# Designing a minibinder against a putative Streptococcus oxidoreductase

The target is a putative oxidoreductase from Streptococcus.

Target sequence: MSDKNLLLIGSESYICKDFLERYGDQYNVVVGIDFPKTSENLEHYLSIDFRHNDSFEKIESFLKKLNLSFSSIVFASDINYMNDVFGVTLKDWDATFDINVKAALFSMKAVYDYLSEKVAIVFIASQNGVIANSQRVDYGPSKSALIHLAKNLSVDYACIDDKDIRVNTISPSYVKTDANKDLLDSYFGQRLRTRIPYRRFVDLEDVSYSIRFLLSDQSKSIRGQNFVLDYGYTIV

Starting binder sequence: MALTKEEAAERVRRNARRLLRRLPGPDREEVKEVMSAPPDEKKKDPDLPPSPVVEAFIQLLFLLTNSGFSLEEALAIVRDALGF

Predicted starting complex, target first:
């Protein structure tokens, strides 16, 4: 299809990088938006700091110059400051909600005129939006808000006659990556995995496959849902 | 967006000091014992999950490795904050 274009917000994240590596060749054009000044892997890239309110005007201007229609969007922008209640600051709280929540909503507003007639959108949330963990007093609520935002967007988009837009979230538990595999395979990872009913960490491939599924027509009836990938961690 | 290595290390040192300051002596010794274990320790396989404080320190290692530190570098940072 000539309109199979992908927009990645948070494009330099390990989740988006793995998705691109496995499935990027299924798209005509891939466009990235993230914080780093440059991207090694994406021809079409905009550097954005979501803590700044002019971000969304910049995004719309960028998309206007590209003049593309997007059928697939992944939102994976996030920050985790590892704050407990004693250490959290108003600055960290505001930045967390700007990057993890406000950026999702207002990016969807900025991209709206550049959507194809049929669009699938995936937000990357976290198990910390479903259950509590220590040192997550700002991060956890932000991910809960993102999960709920996908529901509210889905309801509002259901009123649109000329586009079919669906939004779902993925909430992974601990994801095994090249960066953390030595930790997760060590004694310390062994201690951590005892909290997980099935005693396993999530494979990065499984996250990418779930994104592919939720972006495909095979999931067309799935709207406003949160897919938890956790080996049972959040159900007990 | 990930924290830079410098930001992650600063936050981990601050968090580790704050967590340690709140611990009674026996809990402090448990954390030091666990965090001093070699990463390849194979014969200590507890049936029970870690205590919440031990888990909090392991999660600091997780933040550091996700921010670009090796496991050895991450352990050095946490152990230094513990007073090793």
């Amino acid at each position: 299809m000539s309109d199979k274009n992908l927009l990645l917000i948070g494009s330099e994240s390990y989740i988006c990088k793995d998705f691109l590596e496995r499935y990027g060749d299924q798209y005509n054009v891939v466009v990235g938006i993230d914080f780093p000044k440059t991207s090694e892997n994406l021809e079409h890239y905009l550097s954005i700091d979501f803590r700044h309110n002019d971000s969304f005007e910049k995004i719309e201007s960028f998309l206007k110059k590209l003049n593309l229609s997007f059928s697939s969007i992944v939102f994976a922008s996030d920050i985790n400051y590892m704050n407990d209640v004693f250490g959290v600051t108003l600055k960290d709280w505001d930045a967390t909600f700007d990057i993890n929540v406000k950026a999702a909503l207002f990016s969807m507003k900025a991209v709206y005129d550049y959507l194809s007639e049929k669009v699938a959108i995936v937000f990357i949330a976290s198990q910390n939006g479903v259950i509590a963990n220590s040192q997550r007093v700002d991060y956890g609520p932000s991910k809960s808000a993102l999960i709920h935002l996908a529901k509210n967007l889905s309801v509002d988009y259901a009123c649109i006659d000329d586009k079919d837009i669906r939004v779902n979230t993925i909430s992974p538990s601990y994801v095994k990556t090249d960066a953390n595999k030595d930790l997760l395979d060590s004694y310390f990872g062994q201690r951590l995995r005892t909290r997980i009913p099935y005693r396993r960490f999530v494979d990065l491939e499984d996250v990418s496959y779930s994104i592919r599924f939720l972006l495909s027509d095979q999931s067309k009836s799935i709207r406003g849902q949160n897919f938890v990938l956790d080996y049972g961690y959040t159900i007990v | 967006m990930a924290l830079t290595k410098e930001e992650a290390a600063e936050r981990v040192r601050r968090n580790a000091r704050r967590l340690l300051r709140r611990l009674p002596g026996p809990d402090r010794e448990e954390v030091k014992e666990v965090m001093s274990a070699p990463p390849d320790e194979k014969k200590k396989d507890p049936d029970l999950p870690p205590s919440p404080v031990v888990e909090a320190f392991i999660q600091l290692l997780f933040l550091l490795t996700n921010s670009g530190f090796s496991l050895e570098e991450a352990l050095a940072i946490v152990r230094d904050a513990l007073g090793f």

All complexes here are computer models, and every binding outcome is a prediction drawn from them, not a measurement.

## Trial 1

Problem: What happens when the starting binder takes the swap L71I, in helix 4?

Solution: Predicted binding is essentially unchanged. Leucine and isoleucine both rest against target D182 and L183, so this site seems to accept either shape of a medium hydrophobic side chain. L71 stays.

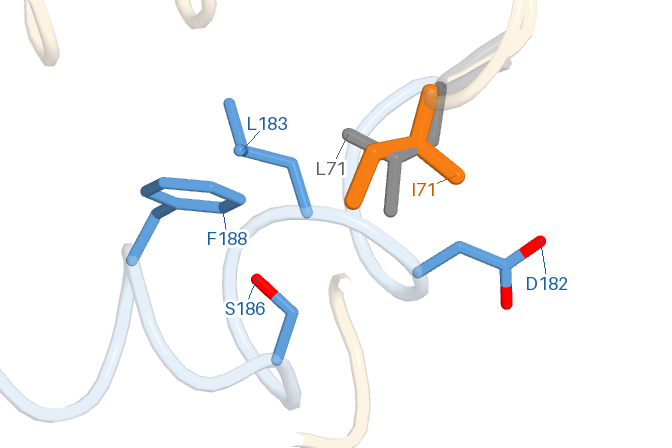
L71I beside target D182, L183, S186 and F188, with the old side chain gray, the new one orange and target residues blue. The close-ups each come from a single predicted structure, whose polar contacts are dashed; the text counts only contacts that most of the models share.

## Trial 2

Problem: How does the binder respond to L63H, in helix 3?

Solution: The swap is predicted to improve binding. Histidine lies against target M82, just as leucine does, so the contacts alone do not explain the gain. A more polar side chain may suit a spot that is also near target N80. The H63 variant becomes the best design so far.

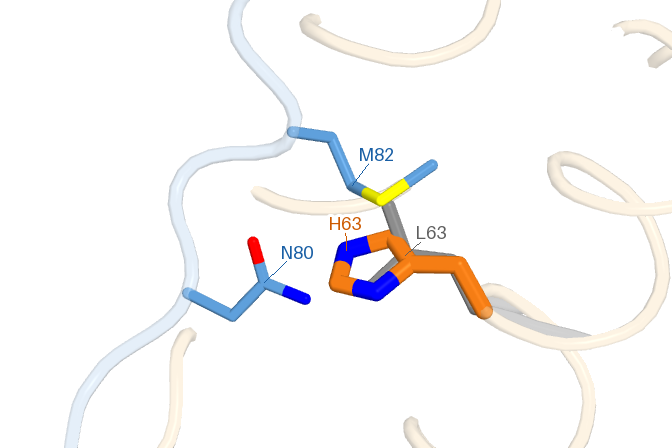
L63H with target N80 and M82.

## Trial 3

Problem: What comes of R14A+L19I in helix 1, combined with L60G+H63N in helix 3?

Solution: The prediction holds level. Position 14 has no stable target contact either way, and position 19 only grazes target Q135. Glycine gives up L60's contact with Q135. N63 keeps target M82 and forms a hydrogen bond to target R136, while binder Q59 loses its bond to that arginine. These changes may offset one another, and none of the swaps is kept.

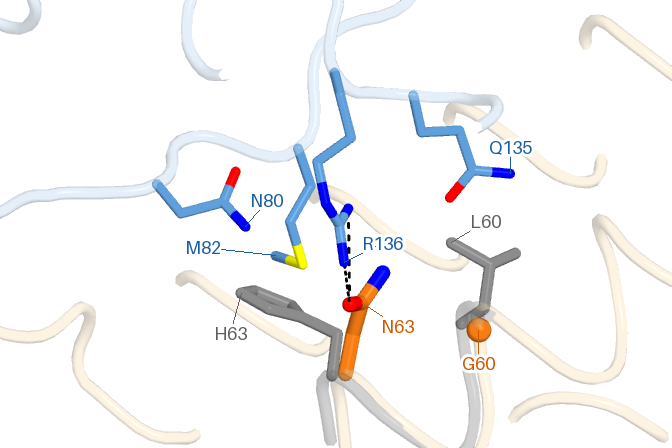
H63N and L60G with target N80, M82, Q135 and R136.

## Trial 4

Problem: What does P50R do in the loop before helix 3?

Solution: There is no predicted gain or loss. Proline sits against target R191, and its backbone hydrogen-bonds to target R195. Arginine loses both interactions and lies against R195, bringing like charges together. New contacts from binder V34 and V54 to R191 may compensate. P50 stays.

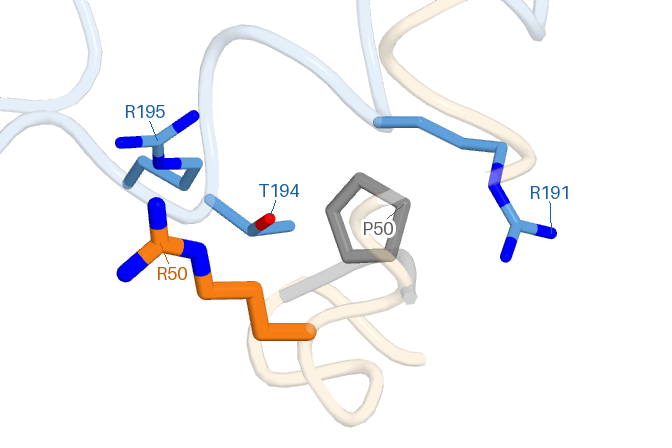
P50R with target R191, T194 and R195.

## Trial 5

Problem: How does the design fare with D47N in that loop plus T65V in helix 3?

Solution: The pair gives a predicted gain. D47 has no lasting target contact, whereas neutral N47 brushes target Q190 and T194, and the backbone of binder L48 gains a hydrogen bond to target R191. Valine keeps threonine's contacts with target N180 and L183, with a methyl in place of the hydroxyl. Either swap could be responsible, and both are carried forward.

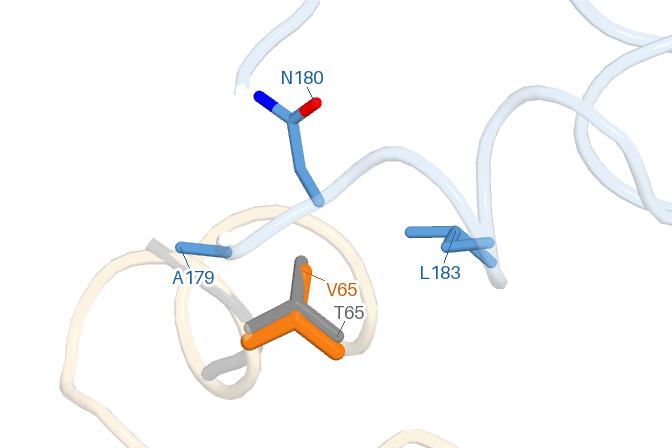
T65V with target A179, N180 and L183.

## Trial 6

Problem: What follows from K43S+P46A+L48K in the loop, together with F62Y in helix 3?

Solution: This combination is predicted to improve binding. Position 43 stays clear of the target. A46 touches target Y187 as well as Q190, which proline already reaches. K48 keeps the backbone hydrogen bond to target R191 but loses leucine's packing there, while binder I58 regains contact with R191. Tyrosine meets the same target residues as phenylalanine: Y174, N180, L183 and L184. The loop may settle better, though this trial cannot separate the swaps. All four enter the best design so far.

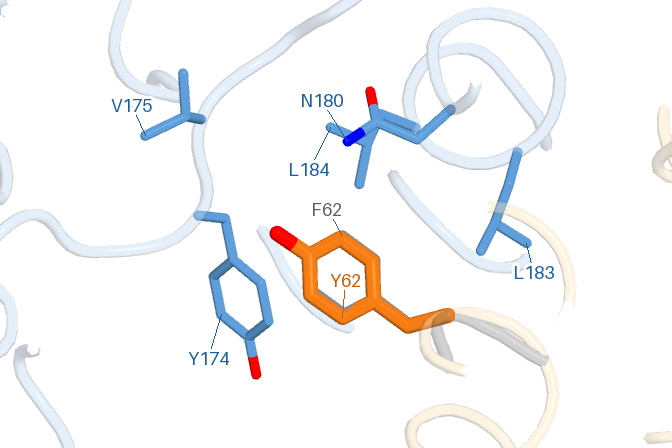
F62Y with target Y174, V175, N180, L183 and L184.

## Trial 7

Problem: Does L19V+E41R, in helix 1 and the loop, make a difference?

Solution: Predicted binding stays about the same. Position 19 trades a glancing contact with target Q135 for one with target D84. Position 41 lies against target Y187 with either charge, suggesting that charge matters little there. Binder D45 gains a hydrogen bond to Y187 with no net benefit, and neither swap is kept.

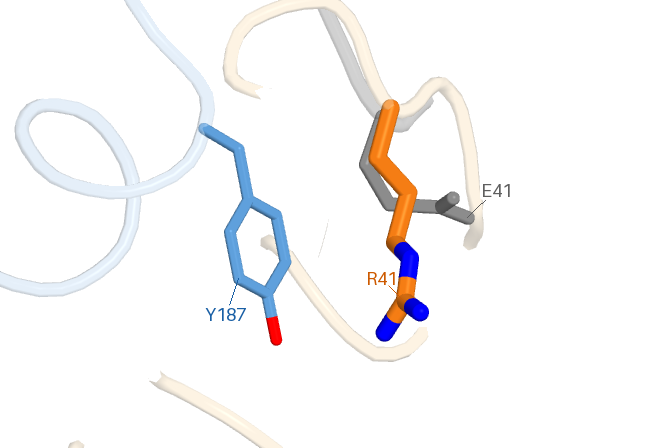
E41R with target Y187.

## Trial 8

Problem: What is the effect of R18K+P38D+A46P+L71F, spanning helix 1, the loop and helix 4?

Solution: The result is a predicted loss. K18 preserves the salt bridge to target D84 but loses arginine's contact with target F86. Position 38 skims target Y187 either way. P46 leaves target Y187 and Q190, and binder N47 and K48 lose their hydrogen bonds to target Q190 and R191. The larger F71 additionally reaches target S186 and F188, but the set still falls short, perhaps because the loop is displaced. It is discarded.

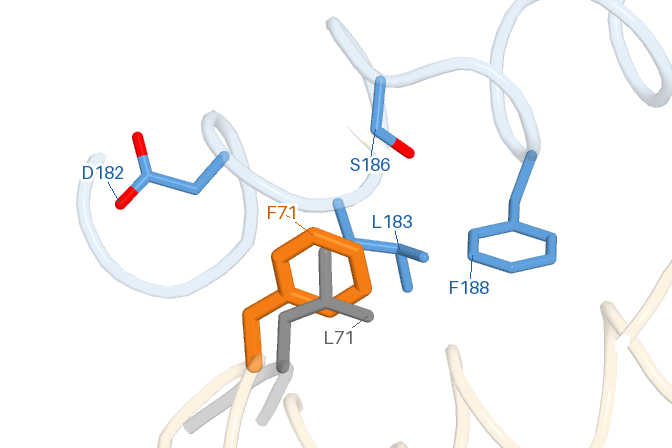
L71F with target D182, L183, S186 and F188.

## Trial 9

Problem: What happens with Y62F alone, reversing an earlier helix 3 swap?

Solution: The prediction hardly moves. Both rings contact target Y174, N180, L183 and L184, so the hydroxyl appears dispensable. By inference, the gain in trial 6 owes more to the loop swaps. Y62 stays.

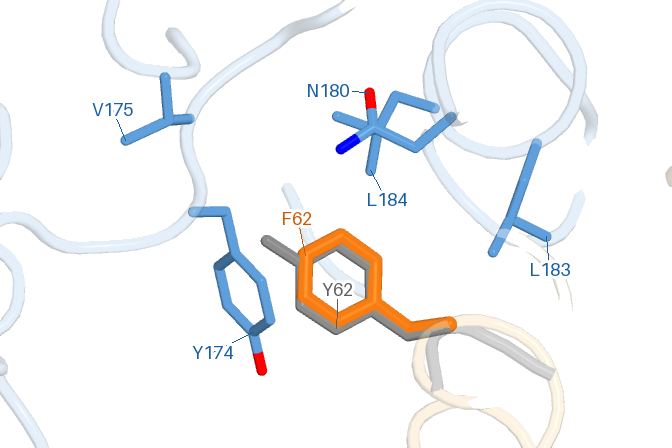
Y62F with target Y174, V175, N180, L183 and L184.

## Trial 10

Problem: Where does E41D+Q59D, in the loop and helix 3, leave the design?

Solution: It is level in predicted binding. The shorter D41 still meets target Y187. Q59 hydrogen-bonds to target R136 and Y174; aspartate makes a salt bridge to R136 and keeps the Y174 bond, but no longer packs against that tyrosine. Binder I58 also loses target R191. A salt bridge carries a cost in shedding water, which may help explain the lack of benefit. The pair is set aside.

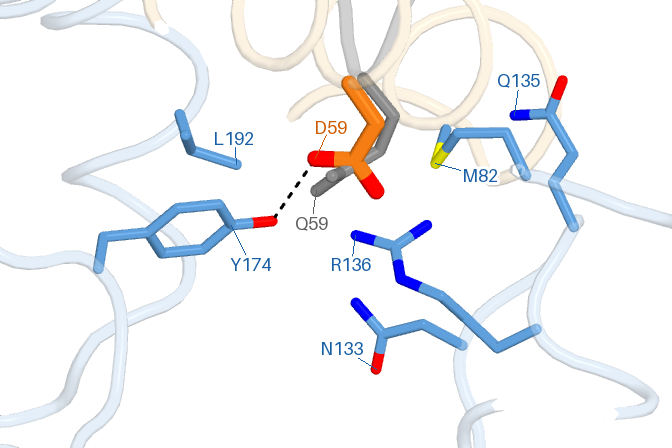
Q59D with target M82, N133, Q135, R136, Y174 and L192.

## Trial 11

Problem: What does N15E+D45Y+K48N+N66Y do across helix 1, the loop and helix 3?

Solution: These swaps are predicted to impair binding. N15 hydrogen-bonds to target Q135 and the backbone of target M82; glutamate loses both bonds and puts negative charge near target D84. Y66 gives up asparagine's bond to target N180 and only grazes target Y14, while binder Y62 loses N180 too. Positions 45 and 48 keep much the same contacts. The lost bonds and charge repulsion are plausible causes, though none is isolated. The set is dropped.

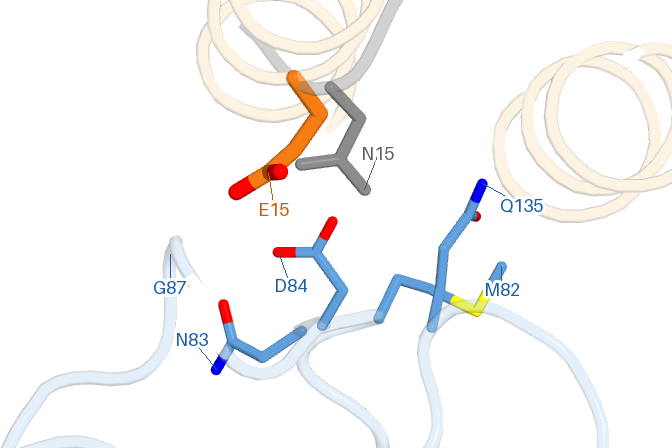
N15E with target M82, N83, D84, G87 and Q135.

## Trial 12

Problem: How do two tryptophans, P50W+Y62W, fare in the loop and helix 3?

Solution: A predicted loss follows. W50 still touches target R195 but loses the backbone hydrogen bond to it, along with the contact to target R191. W62 meets the same residues as tyrosine. Binder P39 loses its backbone bond to target Y187, and binder A37 and E41 leave that residue. Added bulk at either position may shift the loop. Neither swap is kept.

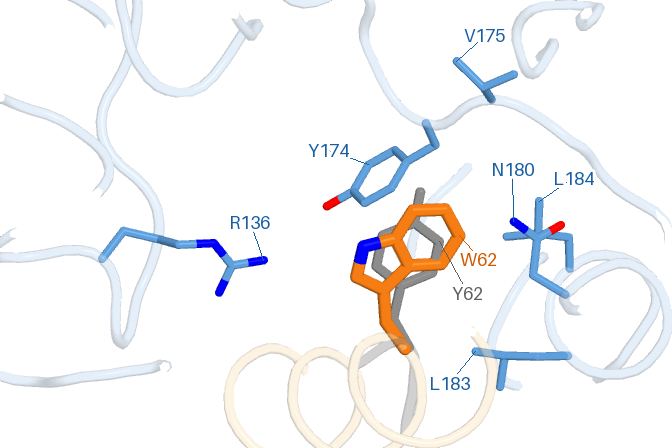
Y62W with target R136, Y174, V175, N180, L183 and L184.

## Trial 13

Problem: What is the outcome of Q59L+Y62F, both in helix 3?

Solution: Predicted binding shows no real change. Leucine cannot make glutamine's hydrogen bonds to target R136 and Y174, but it still rests against Y174. F62 keeps the ring's usual contacts. With glutamine, aspartate and leucine all tolerated, position 59 seems not to depend on those bonds. The best design so far stands.

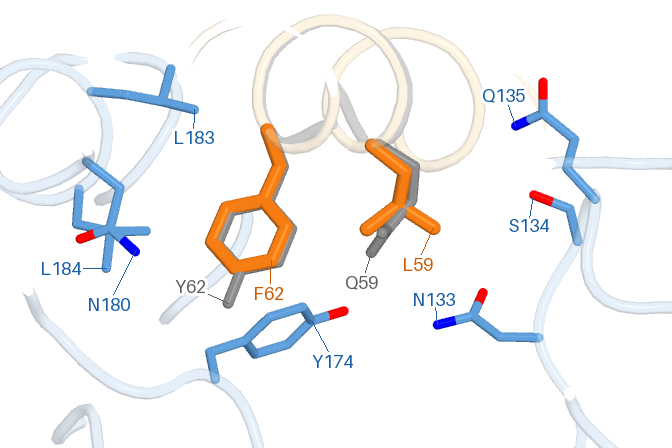
Y62F and Q59L with target N133, S134, Q135, Y174, N180, L183 and L184.

## Trial 14

Problem: What results from V34W+A37I+E41L+L61F, running from helix 2 through the loop to helix 3?

Solution: The set is predicted to impair binding. W34 presses against target F188, which valine only skims, and F61 keeps leucine's contacts with target L183 and F188. I37 stays against target Y187, while L41 nearly loses it. Binder M35 loses F188, binder I58 loses target R191, and binder E55 loses a hydrogen bond to target Y233. Crowding around F188 is one possible reason. The swaps are discarded.

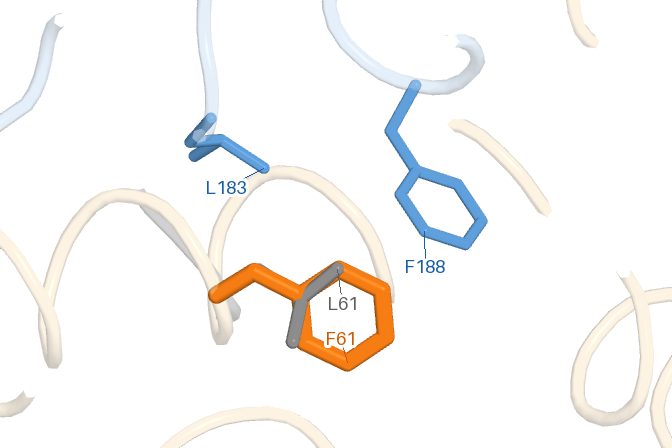
L61F with target L183 and F188.

## Trial 15

Problem: What about K48E in the loop with V65T in helix 3?

Solution: Neither a gain nor a loss is predicted. Position 48 bonds to target R191 through its backbone, which may be why reversing its charge is tolerated. T65 keeps valine's contacts with target N180 and L183. This hints that D47N matters more than T65V in trial 5, though the accompanying swap leaves that uncertain. K48 and V65 stay.

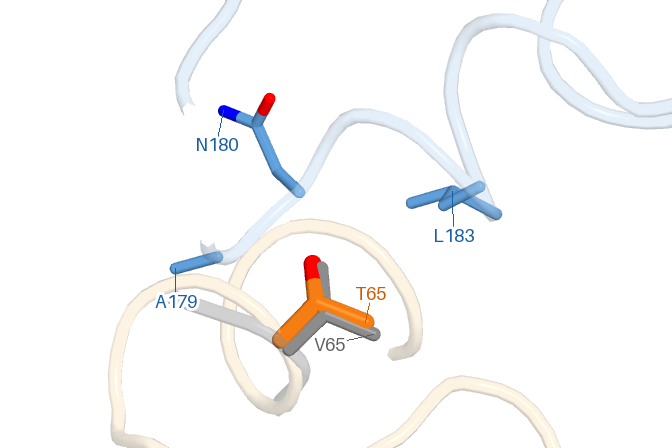
V65T with target A179, N180 and L183.

## Trial 16

Problem: How does the binder take N15F+L61F, in helices 1 and 3?

Solution: The pair brings a predicted loss. F15 lies against target M82 and N83 but cannot make asparagine's hydrogen bonds to M82 and target Q135. F61 keeps target L183 and F188, yet binder M35 again loses F188, and binder P39 loses its backbone bond to target Y187. Both swaps could contribute, and neither is kept.

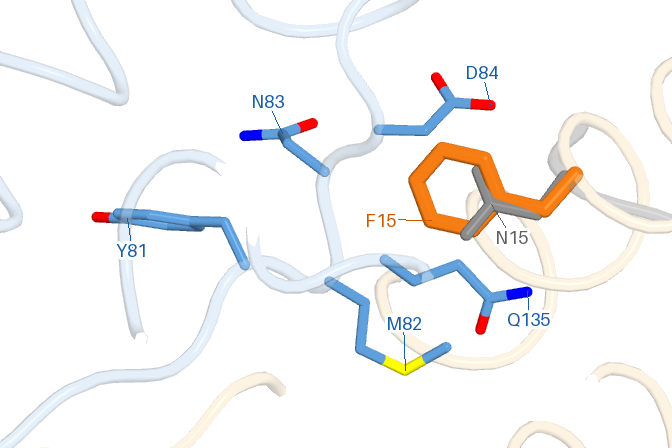
N15F with target Y81, M82, N83, D84 and Q135.

## The final design

The best design overall comes from trial 6 and carries K43S+P46A+D47N+L48K+F62Y+L63H+T65V. It shows a large predicted gain over the start, and its interface is modeled with confidence.

Final binder sequence: MALTKEEAAERVRRNARRLLRRLPGPDREEVKEVMSAPPDEKSKDANKPPSPVVEAFIQLLYHLVNSGFSLEEALAIVRDALGF

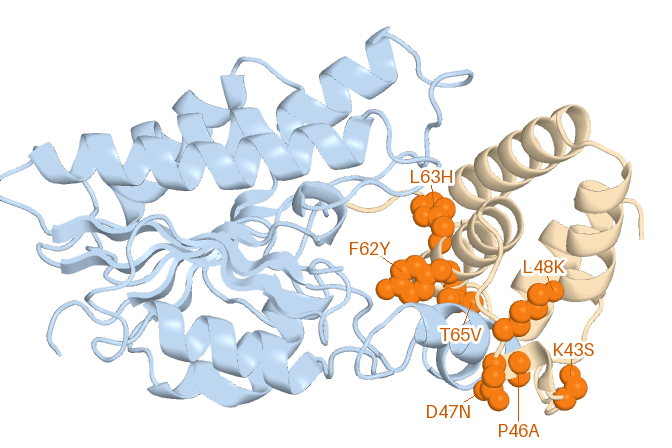
The whole final complex, with the target pale blue, the binder pale orange and side chains that differ from the start as orange spheres.

## What this target wants from a binder

The predictions favor a hydrophobic core against target Y174, L183, L184 and F188. Binder position 62 takes phenylalanine or tyrosine, surrounded by moderate side chains at M35, I58, L61, L71 and L75, with valine or threonine at 65. Histidine is preferred to leucine at 63, beside target M82, while 59 is permissive.

Around this core, the models favor keeping polar anchors. Binder N15 bonds to target M82 and Q135, N66 to target N180, and E55 to target R195 and Y233. Binder R11 and R18 pair with target D92 and D84, and M1 and L3 rest against target I79.

The binder's loop does best in the predictions lying along target Y187, Q190, R191 and R195, with A46, N47 and backbone hydrogen bonds from positions 39, 48 and 50. Charge at 41 and 48 appears to matter little.

The predictions argue against replacing N15 with an acidic or aromatic residue, putting tyrosine at 66, crowding target F188 with larger rings, or using tryptophan at 50 and 62. Each of these appears only alongside other swaps, so the cautions rest on combined effects.